Interface edits in a minibinder against FliS

The target is the flagellar secretion chaperone FliS.

Target sequence: MYGENPYNSYKQNAVFMASKEQLLLMLVDGAVKYTKIARAAILDKNTQKAHRELVRVQDIFTELMVTLDQNAGQWAKDMYKVYDFVRYELSRANIRKDIQVIDNVLPVIEQIKDTWHEADKKSKEERSRYK

Starting binder sequence: SPLDFKDYSGEELFNMQFGNDPIMKADSQLKIIPILLDDVEDDLEEVDEEDEEEIEKLEEEKEWLENLFDEVEEIKKELEKEEKLQ

This is the structural model for those sequences.
């Protein structure tokens, strides 16, 4: 009488491994994009659009913080603080509709995006050497 | 700065970002994928209808996200069923 889900463990691994890196890259690309759209919306006095886009970015960083393994080491704990700082500043920018807050935090969001794209590039290089 | 990660492999960084709790990962993906689908829909509404290559790219991305959402939903249902049986 074999266990109820050896096939499901196999499938779960395949789905999560195939998707996690791609979803992360799409999220950090989106974070930069939506922040820029929100900035333009504030300049255009479209506060409803600015709100929607800034909430999108806050939700992205909330989920990055939820999935981050802070017990993995100091890097993870430090990265959690960076995500939390960005989320807090985006909330502040949204409440105040403040372009300057956006301009101060946007470079950090772009750094996060660049970090994960570089990590993905390194990961793919590591795999190709294995073959 | 954690944004200077030269002492880590790419795989190590992704492993630290994604813990090992499969129900938590499923829950997070089910919240994330709709955000990305809304973006793809916005892009499809704005794309030049003559730009067939970009339209095809966006539709493939949409289909990938939709299929992934369904797969993660099924995985979550199986995980929750297993947890209740334990």
């Amino acid at each position: 009488m074999y266990g109820e889900n050896p096939y499901n463990s196999y499938k779960q691994n395949a789905v999560f491994m195939a998707s996690k890196e791609q979803l992360l890259l799409m999220l950090v690309d989106g974070a930069v994009k939506y922040t820029k759209i929100a900035r333009a919306a504030i300049l255009d006095k479209n506060t409803q659009k600015a709100h929607r886009e800034l909430v999108r970015v806050q939700d992205i960083f909330t989920e990055l913080m939820v999935t981050l393994d802070q017990n993995a080491g100091q890097w993870a704990k430090d990265m959690y603080k960076v995500y939390d700082f960005v989320r807090y500043e985006l909330s502040r920018a949204n409440i105040r509709k403040d372009i300057q807050v956006i301009d101060n935090v946007l470079p950090v969001i772009e750094q996060i995006k660049d970090t994960w794209h570089e990590a993905d590039k390194k990961s793919k290089e590591e795999r190709s050497r294995y073959k | 700065s954690p944004l200077d990660f030269k002492d880590y492999s790419g795989e190590e960084l992704f492993n630290m970002q994604f813990g090992n709790d499969p129900i938590m990962k499923a829950d997070s993906q089910l919240k994330i994928i709709p955000i990305l689908l809304d973006d793809v829909e916005d892009d499809l509404e704005e794309v030049d209808e003559e730009d067939e290559e970009e339209i095809e790219k966006l539709e493939e991305e949409k289909e990938w996200l939709e299929n992934l959402f369904d797969e993660v939903e099924e995985i979550k249902k199986e995980l929750e069923k297993e947890e209740k049986l334990q």

Nothing here was measured at the bench: all structures and effects on binding are computed predictions.

1. Gln17Arg with Asp39Tyr makes the modelled interaction far weaker than that of the starting design, which remains the running best. In binder helix 1, Gln17 hydrogen-bonds to FliS Thr67, Tyr83 and the Leu64 backbone, and rests against Leu68 and Trp116. Arginine keeps only Thr67, suggesting that a long, charged side chain fits this site poorly. In helix 2, Tyr39 gives up a salt bridge to target Lys33 and reaches Arg56 and Ile60. Either edit could contribute to the loss.

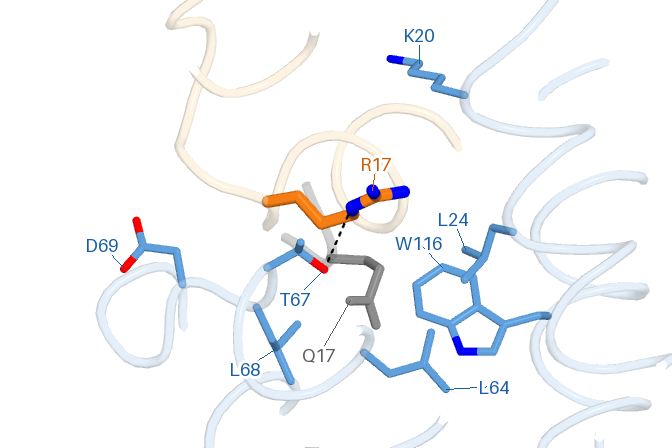
Gln17Arg, with the old side chain in gray, the new one in orange, and target residues including Leu64, Thr67, Leu68 and Trp116 in blue. In every panel, a dashed line is a polar contact in that particular model; the text follows the consensus of the predictions, so the two can differ.

2. Phe14Asn with Ile75Met performs about as well as the running best in silico and is not kept. Phe14, in binder helix 1, lies against FliS Glu21, Leu24, Trp116, Ala119 and Asp120, a surface that asparagine only grazes. In helix 3, Met75 retains target Phe16 but loses Gln12 and Val15. The contacts do not explain why these losses cost so little.

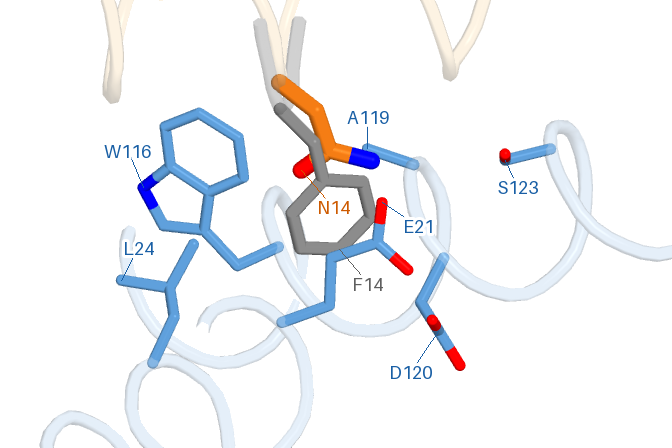
Phe14Asn beside target Glu21, Leu24, Trp116, Ala119 and Asp120.

3. With Ile32Phe and Asp39His the modelled interaction gets stronger, and this mutant becomes the running best. Both edits lie in binder helix 2. Phe32 keeps isoleucine's contacts with FliS Leu27 and Glu63 and extends to Leu64 and Thr67. His39 gives up the salt bridge to target Lys33 and the hydrogen bond to Tyr34, and lies against Tyr34, Arg56 and Ile60. The rings plausibly cover the target helices more fully, though neither can be credited alone.

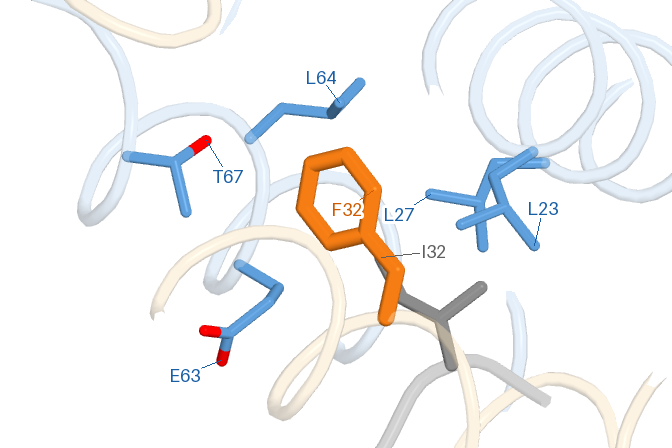
Ile32Phe among target Leu23, Leu27, Glu63, Leu64 and Thr67.

4. The mutant carrying Leu13Ser and Phe18Glu underperforms the running best in silico and is dropped. In binder helix 1, Leu13 touches FliS Trp75, Trp116 and Ala119, whereas serine reaches only Trp116. Phe18 leans on target Lys20 and Leu24, which glutamate hardly meets despite a charge complementary to the lysine. Lost hydrophobic contact at one or both positions is the likely cause.

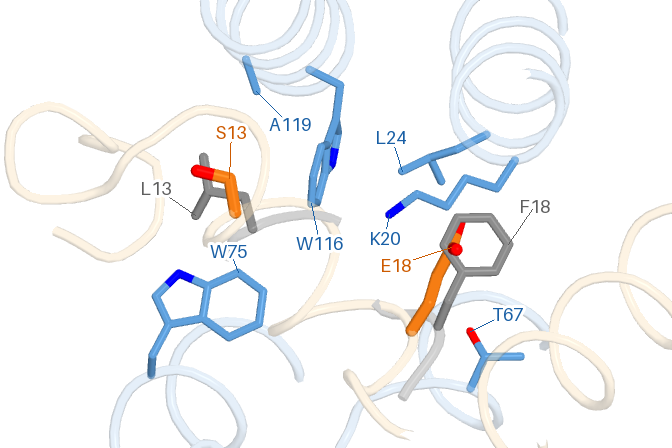
Leu13Ser and Phe18Glu with target Lys20, Leu24, Trp75, Trp116 and Ala119.

5. Ser28Leu and Asp42Glu together weaken the modelled interaction, so neither is kept. Both helix 2 positions hold on to their partners: binder residue 28 still touches FliS Thr67, and residue 42 still forms a salt bridge with FliS Arg56. Nearby, binder Phe32 loses target Leu64. The bulkier leucine may disturb that ring a helical turn away, but the contacts offer no firm explanation.

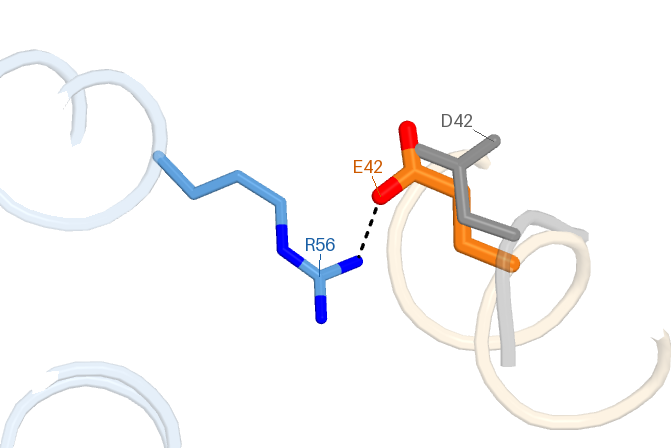
Asp42Glu next to target Arg56.

6. Combining Gln29Arg with Lys31Tyr gives a weaker modelled interaction, and the running best stands. In binder helix 2, Gln29 hydrogen-bonds to FliS Ser19. Arginine loses that bond and brings a positive charge close to target Lys20, which is probably unfavorable. Tyr31 meets target Thr67 in place of Glu63, removing a lysine from beside an acidic residue, so it may share the blame.

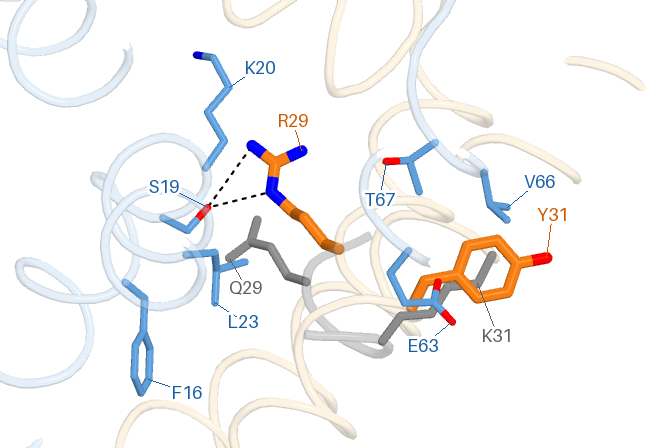
Gln29Arg and Lys31Tyr with target Ser19, Lys20, Leu23, Glu63 and Thr67.

7. Glu46Arg with Leu79Glu leaves the modelled interaction about the same and is not carried forward. Glu46, in binder helix 2, pairs with FliS Lys49 and Arg52 while lying near Glu53. Arginine reverses the pattern, pairing with Glu53 but approaching Arg52 and Arg56, so this mixed patch seems to offer either charge a similar compromise. In helix 3, Glu79 loses leucine's contact with target Phe16.

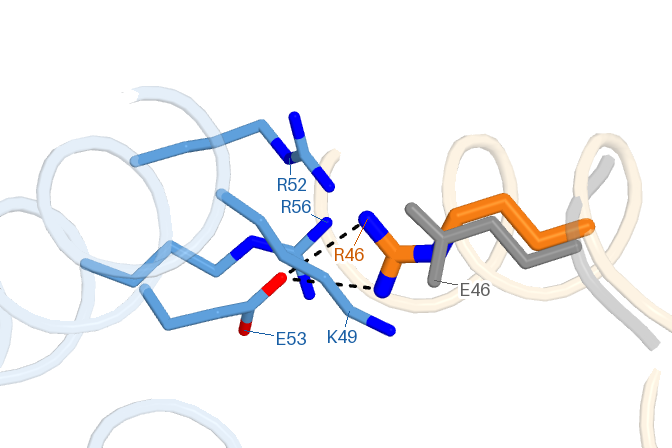
Glu46Arg facing target Lys49, Arg52, Glu53 and Arg56.

8. Leu13Lys and Glu61Lys bring no clear change in silico, and the running best is retained. Binder Lys13 touches FliS Trp75, Trp116 and Ala119 just as leucine does, presumably through the hydrocarbon part of its side chain. In helix 3, residue 61 meets target Met26 with either charge. Binder Pro2 loses its hold on target Trp75, Asp78 and Val82 without evident cost.

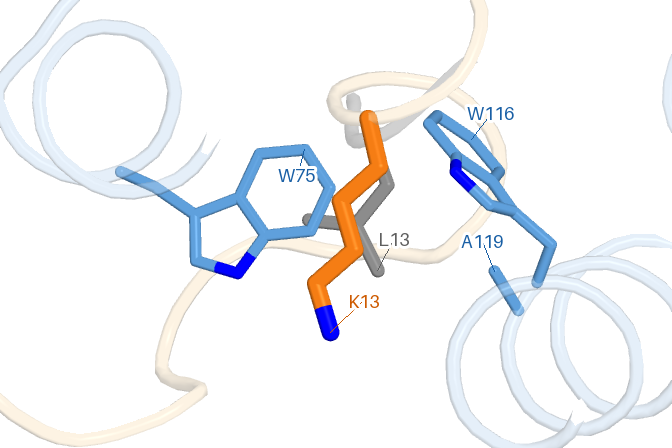
Leu13Lys beside target Trp75, Trp116 and Ala119.

9. Leu3Phe with Gln29Met outperforms the running best in silico and replaces it. Binder Met29 gives up the hydrogen bond to FliS Ser19 but lies along Ser19, Lys20 and Leu23 and also reaches Phe16. A flexible, nonpolar chain appears to suit this partly hydrophobic surface. In the binder's N-terminal loop, Phe3 keeps target Gln111 and exchanges Met79 for Ile112, while neighboring Pro2 settles against target Trp75 and Met79. The gain belongs to the pair, since neither edit is tested alone.

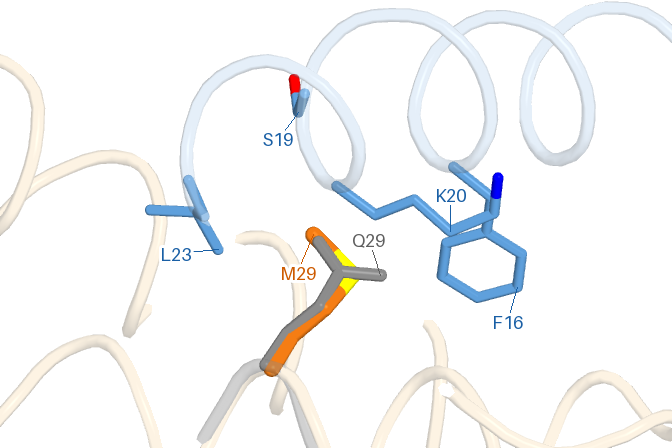
Gln29Met among target Phe16, Ser19, Lys20 and Leu23.

10. After Ser28Ala and Leu79Gln, the modelled interaction is essentially unchanged, and both edits are set aside. Binder Ala28 touches FliS Thr67 as serine does, suggesting that the hydroxyl is dispensable. Gln79, like the earlier glutamate, makes no lasting contact, so leucine's contact with target Phe16 probably contributes little.

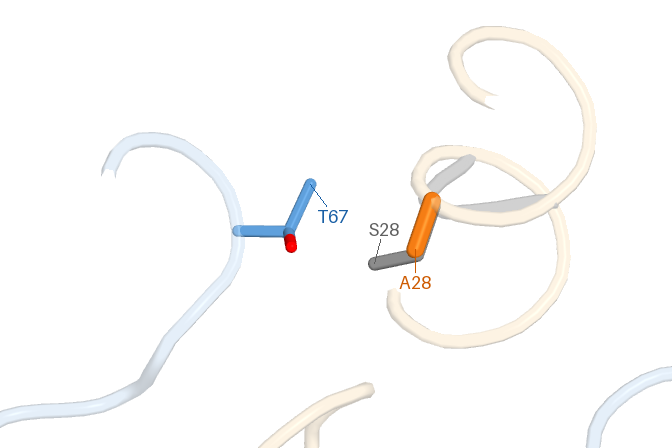
Ser28Ala next to target Thr67.

11. Phe5Tyr with Met16Ser roughly matches the running best in silico and is not adopted. In the binder's N-terminal loop, Tyr5 keeps FliS Thr115 and Glu118 and trades Ala119 for Lys122. In helix 1, Ser16 loses target Ala72 and Ala76 but retains Trp75 and the hydrogen bond to Asp69. That bond joins backbone to backbone, which may explain why a smaller side chain is tolerated.

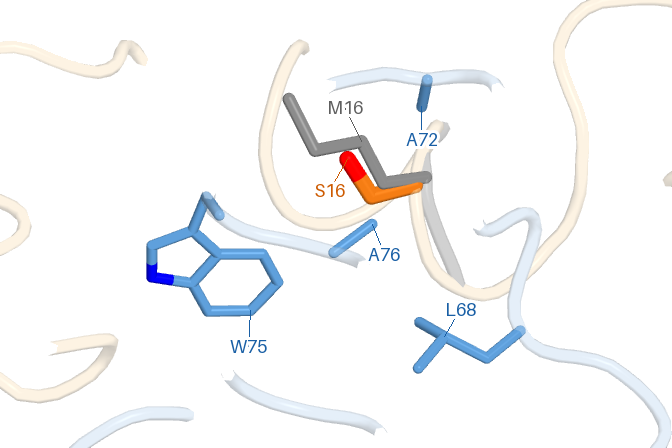
Met16Ser with target Leu68, Ala72, Trp75 and Ala76.

12. With Gln17Ile and Leu36Phe the modelled interaction gets far weaker, and the mutant is discarded. Binder Ile17 still touches FliS Leu68 and Trp116, but its side chain cannot hydrogen-bond to Thr67, Tyr83 or the Leu64 backbone. In helix 2, Phe36 keeps target Met26 and Leu27 and loses Leu23. Both replacements of Gln17 accompany large losses, which points to its neutral amide as important, although each comes with a second edit.

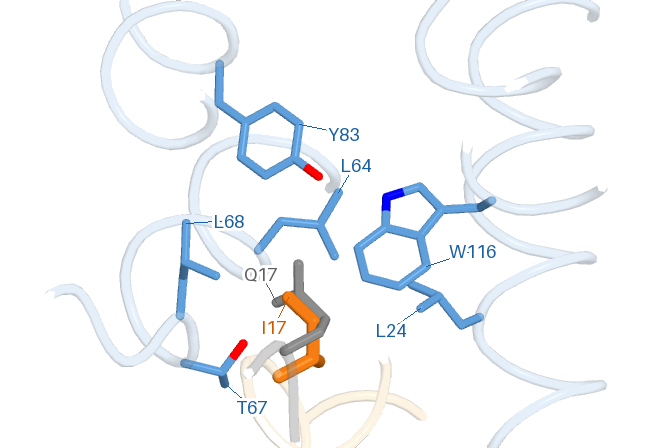
Gln17Ile among target Leu64, Thr67, Leu68, Tyr83 and Trp116.

13. Ile35Met and Glu78Gln make little difference in silico and are not kept. In binder helix 2, Met35 reaches beyond FliS Glu63 to Leu27, Asp59 and Ile60. Residue 78, in helix 3, only brushes the target in either form. Touching more of the target does not by itself ensure stronger predicted binding.

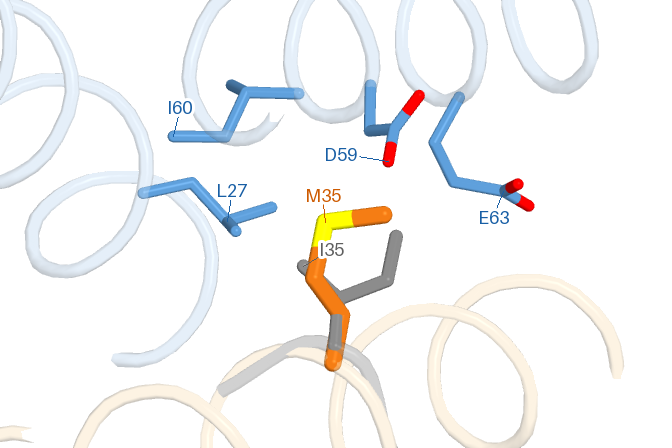
Ile35Met beside target Leu27, Asp59, Ile60 and Glu63.

14. The Glu11Arg and Leu13Val mutant is about level with the running best in silico and does not displace it. Binder residue 11, in helix 1, hydrogen-bonds to FliS Glu126 through its backbone, and that bond survives the charge reversal. Val13 loses target Ala119 but keeps Trp75 and Trp116, which may be enough at this position.

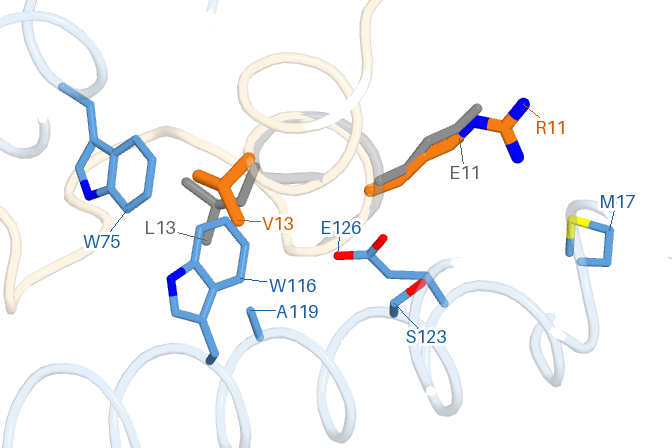
Leu13Val and Glu11Arg with target Trp75, Trp116, Ala119 and Glu126.

15. When Leu13Val is paired with His39Leu, the modelled interaction holds steady, and the running best stays. Binder Val13 again keeps both target tryptophans. Leu39 remains against FliS Tyr34 and Arg56 but loses Ile60 and a backbone hydrogen bond to Arg56. The histidine ring therefore seems not to be essential.

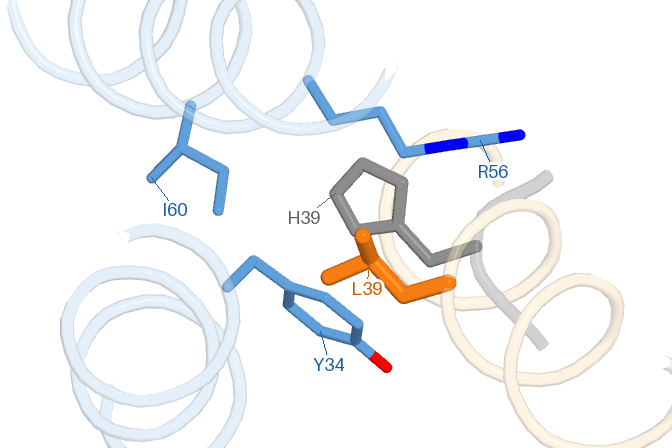
His39Leu facing target Tyr34, Arg56 and Ile60.

16. Lys6Glu with Met29Leu underperforms by a wide margin in silico and is rejected. In the binder's N-terminal loop, Glu6 gains a backbone hydrogen bond to FliS Lys122. Leu29 keeps target Phe16, Lys20 and Leu23 but loses Ser19, while binder Pro22 and Lys25 lose target Phe16 and Lys20, respectively. Branched leucine may fit less well than methionine, but these modest changes do not account for so large a loss, and Lys6Glu cannot be excluded.

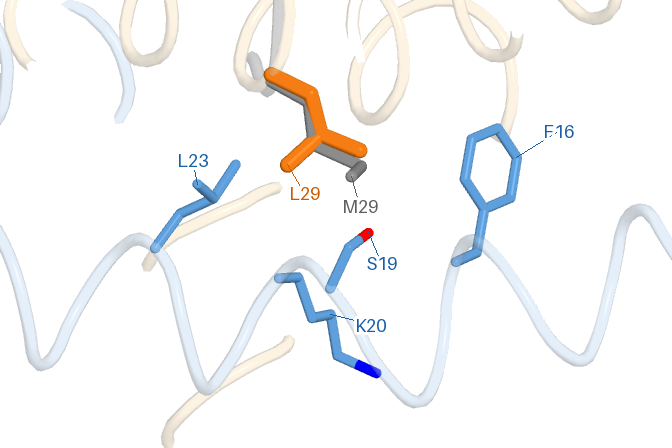
Met29Leu among target Phe16, Ser19, Lys20 and Leu23.

The best design overall is mutant 9, which carries Leu3Phe, Gln29Met, Ile32Phe and Asp39His. It far outperforms the starting design in silico, and its interface is predicted with confidence.

Final binder sequence: SPFDFKDYSGEELFNMQFGNDPIMKADSMLKFIPILLDHVEDDLEEVDEEDEEEIEKLEEEKEWLENLFDEVEEIKKELEKEEKLQ

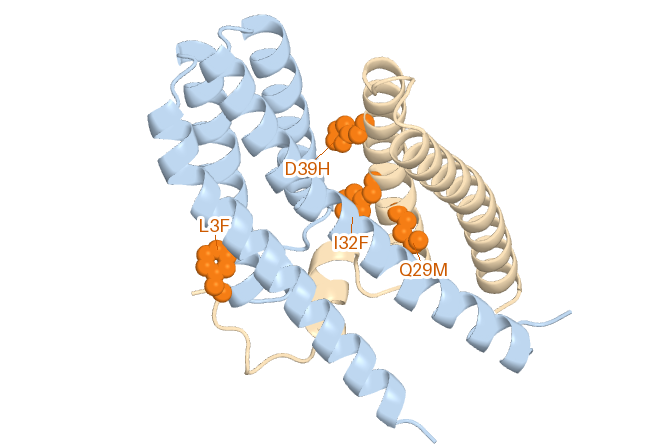
The final complex, with FliS in pale blue, the binder in pale orange and the side chains that differ from the start as orange spheres.

Against FliS, the predictions favor broad nonpolar contact around a polar anchor. That anchor appears to be glutamine at binder position 17, hydrogen-bonded to target Thr67, Tyr83 and the Leu64 backbone. Along binder helix 2, they favor flexible methionine at 29 against target Phe16, Ser19, Lys20 and Leu23, an aromatic ring at 32 spanning target Leu27 and Leu64, and histidine or leucine at 39 beside target Tyr34 and Arg56. The best design also places Phe3 against target Gln111 and Ile112, and keeps Leu36 and Trp64 against target Leu23 and Met26. Binder position 13 seems to need enough hydrocarbon to reach both target Trp75 and Trp116, which leucine, valine and lysine all supply.

The predictions disfavor replacing binder Gln17, putting arginine or leucine at 29, and stripping hydrophobic side chains from 13 and 18 together. They also disfavor enlarging 28 and 42 together. Because the edits come in pairs, preferences at single positions remain inferences, and the partner edits Asp39Tyr, Lys31Tyr, Leu36Phe and Lys6Glu also deserve caution. Binder positions 11, 46, 61, 78 and 79 accept changes of charge or polarity with little predicted effect.